Client: One threonine on my target, a transcriptional regulator from Actinomycetes, has a tyrosine and two valines of my 88-residue minibinder gathered around it.

The target is: MPAALSELAGPKHSPVRLPLHLAWSGLTTFDLDQPRLRMSYYRIVLAEAQHDDLVQYLNRGLLISLWPTLRTLISRDVREVWERSFDELAHSAQAAA

The starting binder is: GYEEMKREYERLEKEYLRVDKEAKRLGVDPDLVYLAAYLYFSLFMMVGYFQETDDEEDKREVEEVFFKQAPKLKRVLEELKRLIREAQ

Computed backbone of the complex, before any changes:
């Protein structure tokens, strides 16, 4: 886990290539300007990534903005780790409820 | 449950695909078109996750969000349909 969401300085715009260990579906390049691909990309990274991947591939602002939807698309165990670690995400979750 | 979500999703899919195609053809309100796509694909992914997860609380929560979000997509699609009519 990163120490703060401010460490998440990943790309905001397309295209982005994920390494093979994160690209299990066969799709390696994501156009982050398309809603479907942006959400799929974030779901994959949140579910599969290790610490260094998180810093490299996630962006703080996008993560916070997408979180109300993303949190419903990942396992409860993963969701709880992120929300316990970062108040910004816990607050985003409460606003959606 | 799944069958209710799938029925609502399939109903919205038909409307979404038709409206999206026509709005893009006419160049109607690109920001609203983006919002419709975001809402639509969110619903698509929620149906998939409902089937994927073994956690009953996850199923309940994703279903709840799905049915809160589906009316939002309907409202956006209705506004796009209005703008399409005005552009013709």
């Amino acid at each position: 886990m990163p120490a703060a969401l401010s460490e998440l300085a990943g790309p905001k715009h397309s295209p982005v290539r994920l390494p093979l260990h994160l690209a299990w579906s066969g799709l390696t390049t994501f156009d982050l300007d398309q809603p479907r691909l942006r959400m799929s990309y974030y779901r994959i990274v949140l579910a599969e990534a290790q610490h260094d991947d998180l810093v490299q591939y996630l962006n703080r602002g996008l993560l916070i903005s997408l979180w109300p939807t993303l949190r419903t698309l990942i396992s409860r165990d993963v969701r709880e780790v992120w929300e316990r670690s970062f108040d910004e995400l816990a607050h985003s979750a409460q606003a959606a409820a | 449950g799944y069958e209710e979500m799938k029925r609502e999703y399939e109903r919205l899919e038909k409307e979404y695909l038709r409206v999206d195609k026509e709005a893009k053809r006419l160049g109607v309100d690109p920001d609203l078109v983006y919002l419709a796509a975001y809402l639509y694909f969110s619903l698509f992914m929620m149906v998939g996750y409902f089937q994927e997860t073994d956690d009953e609380e996850d199923k309940r929560e994703v279903e709840e969000v799905f049915f809160k979000q589906a009316p939002k997509l309907k409202r956006v699609l209705e506004e796009l349909k209005r703008l399409i009519r005005e552009a013709q």

Consultant: That is target Thr72. All structures and outcomes here come from computation, not experiment. Each design mutates the incumbent, the best binder so far, and only improvements carry forward.

Client: Should I expect p.Met46Gln to leave binding intact, or change it?

Consultant: Change it, for the better, the prediction says. On binder helix 2, Met46 rests against target Leu73, whereas glutamine hydrogen-bonds to target Thr72. Binder Gln69 also gains a hydrogen bond to target Thr69, though a salt bridge elsewhere goes. An amide plausibly suits the threonine hydroxyl. Gln46 stays.

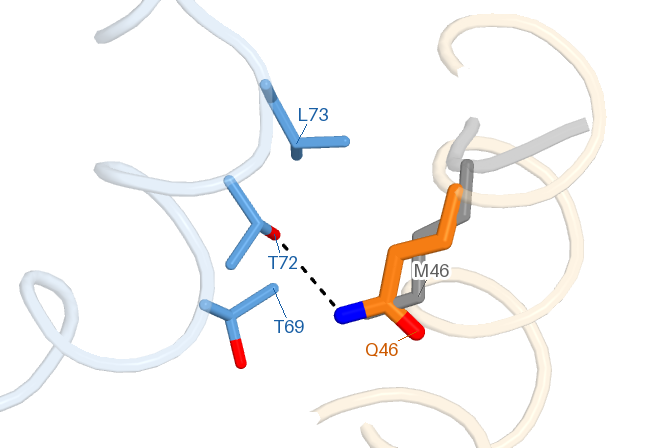
Binder p.Met46Gln, old side chain gray and new orange, with target Thr69, Thr72 and Leu73 in blue. The close-ups each come from a single predicted structure, whose polar contacts are dashed; the text follows the consensus of the predictions, so the two can differ.

Client: Does p.Met45Phe retain less affinity than the incumbent?

Consultant: No, it is predicted to hold far more, and carries forward. This helix 2 ring keeps methionine's contacts with target Met39 and Leu73 and adds Arg36. A broad, rigid face probably covers that patch better.

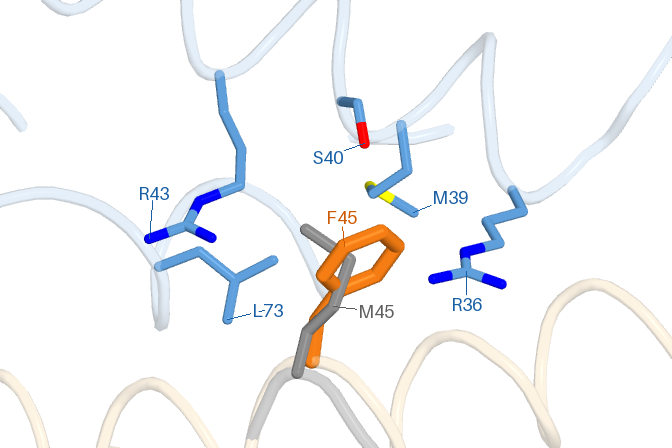
Mutation p.Met45Phe with target Arg36, Met39 and Leu73.

Client: Is p.Lys72Ala likely to hurt the interaction?

Consultant: No, predicted binding stays about the same, so the incumbent stands. Binder Lys72, on helix 3, hydrogen-bonds to the backbone of target Ala96. Alanine makes no lasting contact, so that bond seems dispensable.

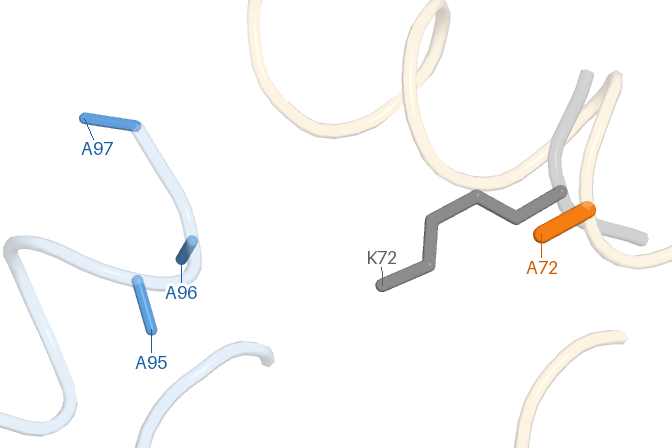
Mutation p.Lys72Ala near target Ala96.

Client: Would p.Asp58Asn with p.Val62Lys change binding?

Consultant: Yes, much for the worse, as modelled. On helix 3, Asp58 holds target Arg76 and forms a salt bridge with Arg79; asparagine only grazes Thr72 and Arg79. Lys62 replaces valine's packing on target Thr72 with a bond to its backbone, and binder Tyr49 loses several contacts. This design alone cannot apportion blame.

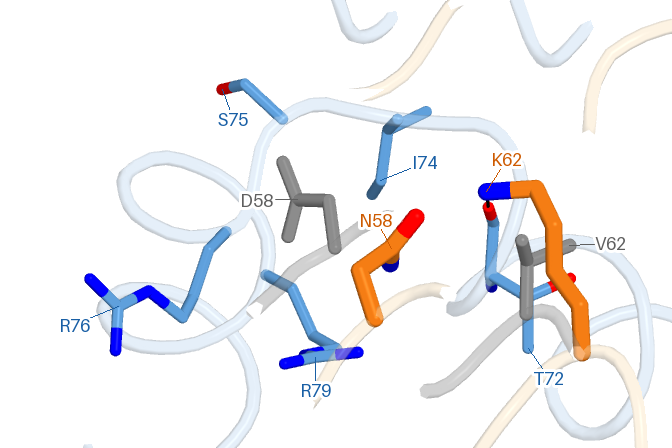
Mutations p.Asp58Asn and p.Val62Lys with target Thr72, Arg76 and Arg79.

Client: Does p.Phe44Tyr with p.Gln46Ala retain less affinity?

Consultant: Yes, less is expected. On helix 2, Tyr44 largely gives up phenylalanine's contact with target Arg36, and Ala46 cannot hydrogen-bond to target Thr72. Binder Ser42 also lets go of target Thr69. Either mutation could be responsible.

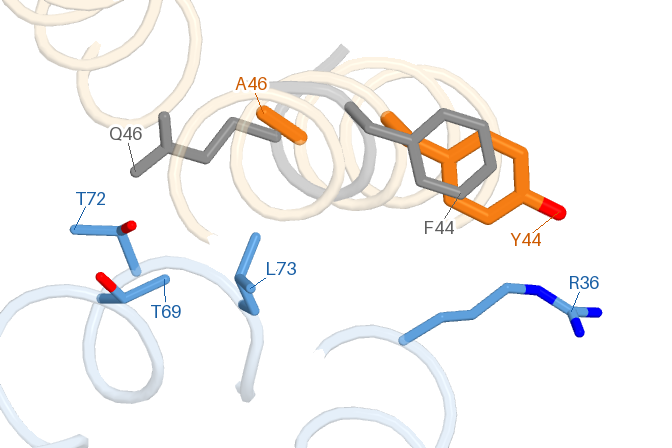
Mutations p.Phe44Tyr and p.Gln46Ala with target Arg36 and Thr72.

Client: Is p.Val65Lys likely to hurt?

Consultant: Yes, it is predicted to hurt badly. Val65, on helix 3, sits against target Thr72, and with lysine no reliable binding arrangement emerges. A long, charged chain presumably fits poorly in that compact spot.

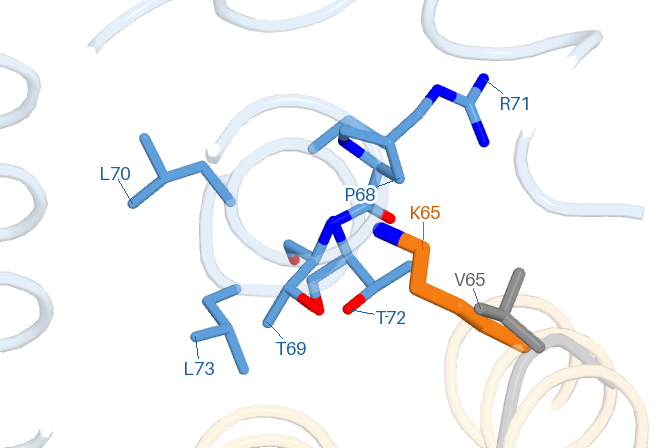
Mutation p.Val65Lys, overlaid on the incumbent's pose, near target Thr69 and Thr72.

Client: Should p.Asp58Arg leave binding intact?

Consultant: No, predicted binding becomes far worse, and the complex is too uncertain to read contacts from. Aspartate's partners are target Arg76 and Arg79, so I infer that arginine is too long here, with charge repulsion possibly adding to the cost.

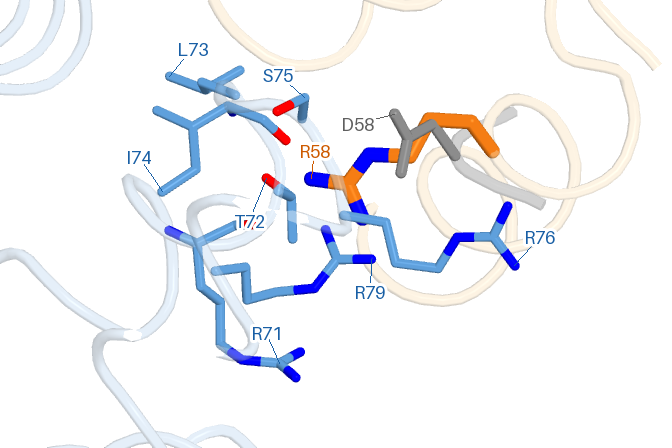
Mutation p.Asp58Arg, overlaid on the incumbent's pose, near target Arg76 and Arg79.

Client: Does p.Tyr38Trp with p.Tyr49Asn hold less affinity than the incumbent?

Consultant: Yes, less, by prediction. On helix 2, Trp38 keeps tyrosine's contacts with target Met39, Leu66 and Thr69, adding target Pro35 and Arg38. Asn49, however, trades tyrosine's spread across target Thr72, Leu73 and Ile74 for a bond to the Leu73 backbone. Losing that ring may outweigh the additions, though neither mutation is isolated.

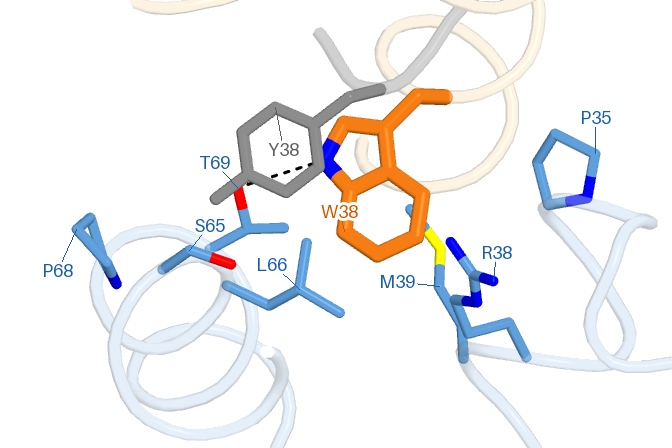
Mutation p.Tyr38Trp with target Pro35, Met39, Leu66 and Thr69.

Client: Could p.Val62Ser hurt the interaction?

Consultant: Yes, it is expected to. Valine's methyl groups lie against target Thr72, while serine finds no steady partner, and binder Tyr38 loses packing on target Leu66 and Thr69. Serine is probably too small and polar to fill the space.

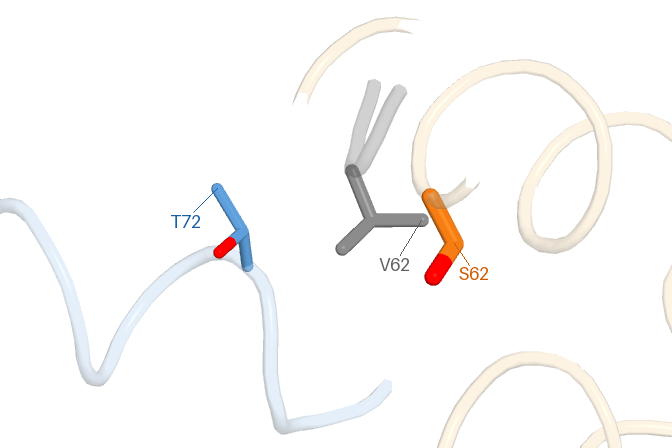
Mutation p.Val62Ser beside target Thr72.

Client: Should I expect p.Phe41Tyr with p.Glu64Arg to change binding?

Consultant: Yes, for the better in the model, and both carry forward. On helix 2, Tyr41 leans on target Arg36 just as phenylalanine does. On helix 3, Glu64 has no stable partner, and Arg64 lands near target Arg71, a like charge. These contacts don't explain the gain.

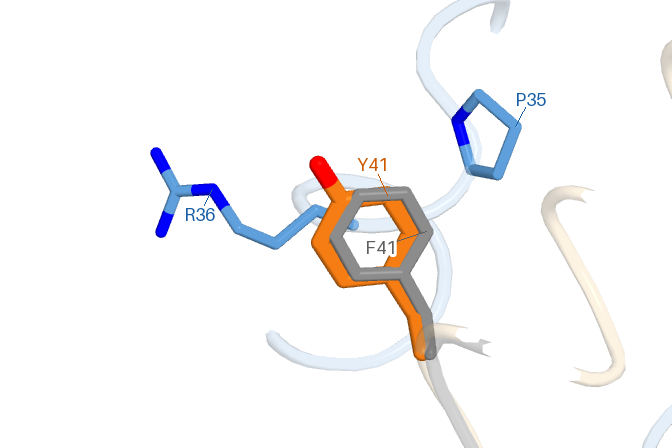
Mutation p.Phe41Tyr with target Pro35 and Arg36.

Client: Does p.Tyr38Arg with p.Tyr41Phe retain less affinity?

Consultant: Yes, far less is predicted, with no trustworthy placement. Binder Tyr38 covers target Met39 and Leu66 and hydrogen-bonds to Thr69. Since Phe41 sits against target Arg36 in earlier incumbents, I suspect the charge introduced over a largely nonpolar patch.

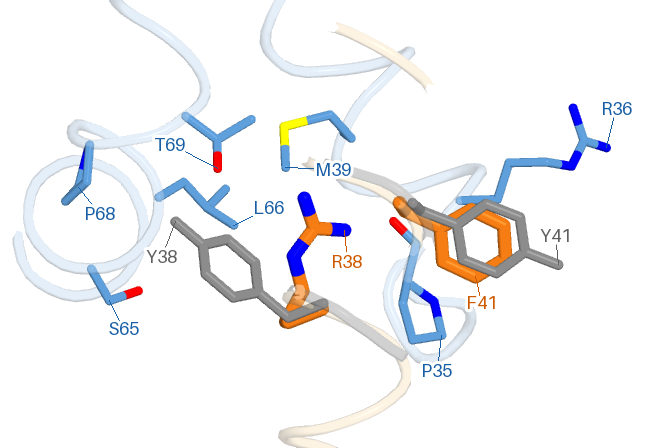
Mutations p.Tyr38Arg and p.Tyr41Phe, overlaid on the incumbent's pose, near target Arg36, Met39 and Leu66.

Client: Is p.Tyr49Trp with p.Arg64Trp likely to hurt?

Consultant: Yes, computed binding weakens. Trp49 still meets target Leu73 and Ile74, but loses tyrosine's packing on Thr72, and its hydrogen bond shifts from the backbone of Ile74 to that of Thr72. Trp64 removes the charge near target Arg71 and merely brushes Ala97. The cost could lie with either.

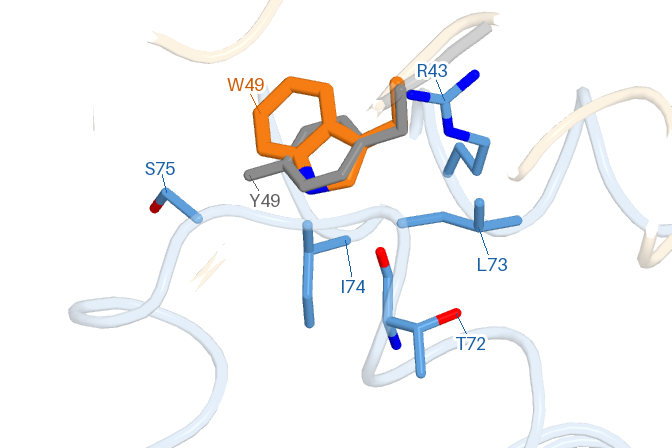
Mutation p.Tyr49Trp with target Thr72, Leu73 and Ile74.

Client: Would p.Ala37Gly leave binding intact, or change it?

Consultant: Leave it about intact, as modelled, so the incumbent remains. Ala37, on helix 2, touches target Pro35, which glycine hardly reaches, while binder Tyr34 gains packing on target Arg38. The methyl group apparently matters little.

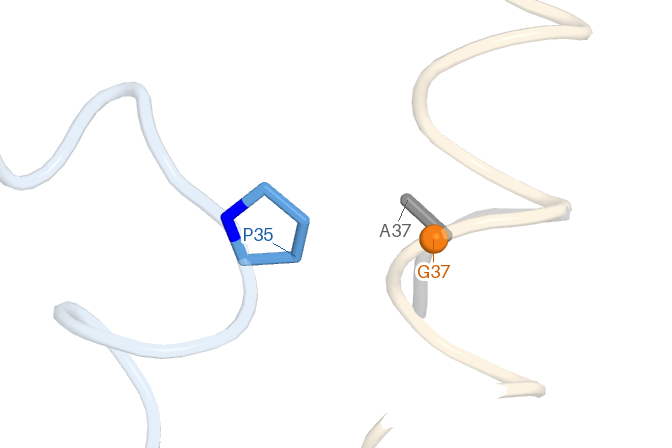
Mutation p.Ala37Gly beside target Pro35.

Client: Does p.Asp58Asn alone retain less affinity?

Consultant: No, about the same is predicted, and Asp58 stays. Asparagine exchanges the target Arg76 contacts and Arg79 salt bridge for hydrogen bonds to Arg79 and the Ile74 backbone. Charge therefore seems optional here, which points to binder Lys62 in the earlier pairing, although the incumbent differs.

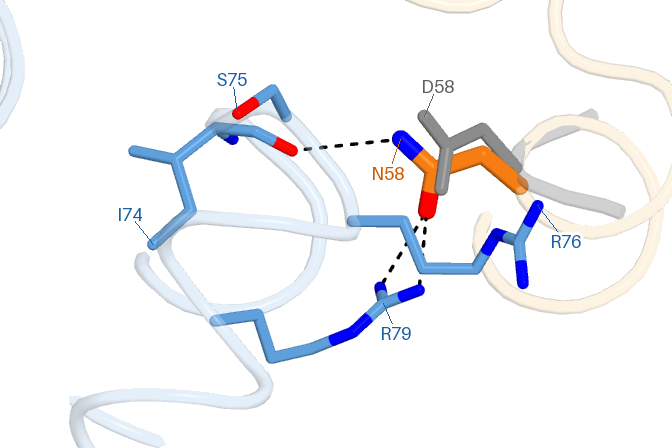
Mutation p.Asp58Asn with target Ile74, Arg76 and Arg79.

Client: Is p.Val62Glu likely to hurt the interaction?

Consultant: Yes, severely, by prediction, and no dependable complex emerges. Putting a carboxylate where valine meets target Thr72 probably buries a charge. Together with serine and lysine, this suggests a need for a compact, nonpolar side chain.

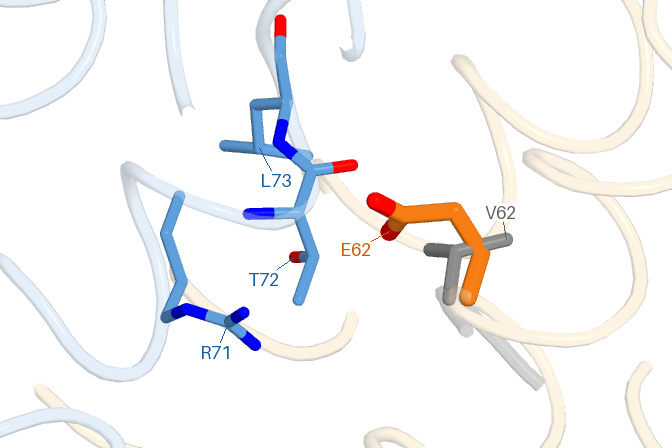
Mutation p.Val62Glu, overlaid on the incumbent's pose, near target Thr72.

Client: Should I expect p.Asp58Glu to change binding?

Consultant: Yes, it is modelled as far worse, with no convincing placement. Glutamate keeps the charge that aspartate offers target Arg79, but is one carbon longer. Since asparagine is tolerated and arginine is not, length looks like the constraint.

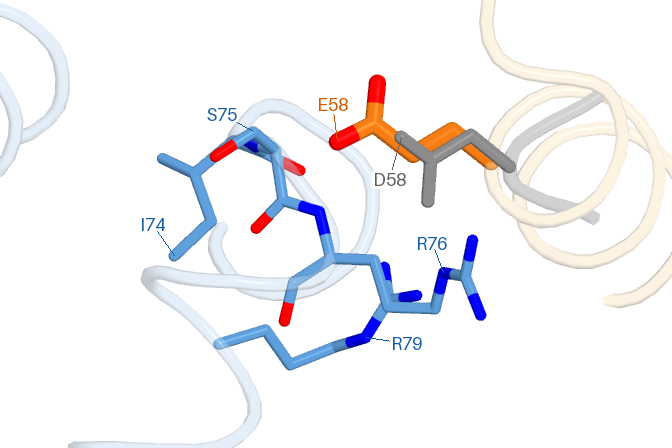
Mutation p.Asp58Glu, overlaid on the incumbent's pose, near target Arg76 and Arg79.

Client: Does p.Tyr41Trp with p.Gln46Met retain less affinity?

Consultant: Yes, less is expected. Trp41 keeps tyrosine's contact with target Arg36, while Met46 swaps the hydrogen bond to target Thr72 for packing against Thr69 and Leu73. Binder Ser42 loses its bond to target Thr69. That fits glutamine's earlier advantage over methionine, though tryptophan may contribute.

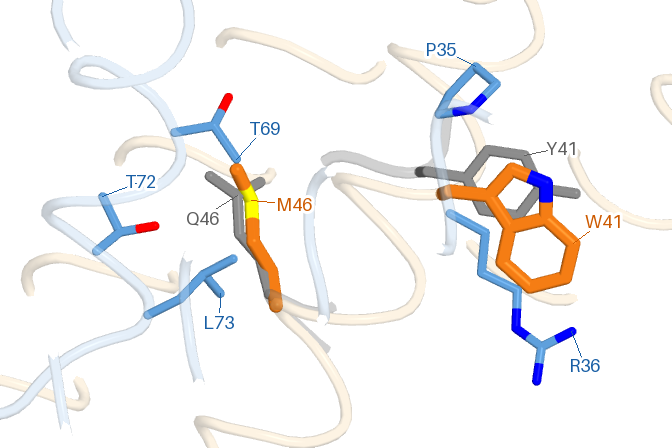
Mutations p.Tyr41Trp and p.Gln46Met with target Arg36, Thr69, Thr72 and Leu73.

Client: Which design is best overall?

Consultant: The one carrying p.Phe41Tyr, p.Met45Phe, p.Gln46 in place of methionine, and p.Glu64Arg. It is predicted to bind far better than the start, with a confidently modelled interface.

Its sequence is: GYEEMKREYERLEKEYLRVDKEAKRLGVDPDLVYLAAYLYYSLFFQVGYFQETDDEEDKREVERVFFKQAPKLKRVLEELKRLIREAQ

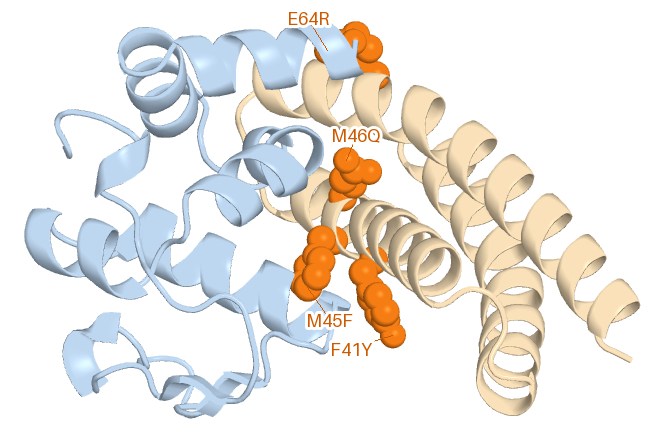
The final complex, target pale blue and binder pale orange, with side chains differing from the start as orange spheres.

Client: What does this target want from a binder?

Consultant: The predictions favor aromatic rings along binder helix 2: Tyr38 over target Met39 and Leu66, Tyr41 against target Arg36, Tyr49 across target Thr72 to Ile74, and, most clearly, Phe45 spanning target Arg36, Met39 and Leu73. Target Thr72 is best served by a hydrogen bond from binder Gln46 and compact packing from binder Val62 and Val65. Binder position 58 suits a short aspartate or asparagine facing target Arg79.

They disfavor longer side chains at binder position 58, polar or charged ones at 62, and lysine at 65. Replacing binder Tyr38 or Tyr49 also looks risky, though that evidence comes only from paired mutations.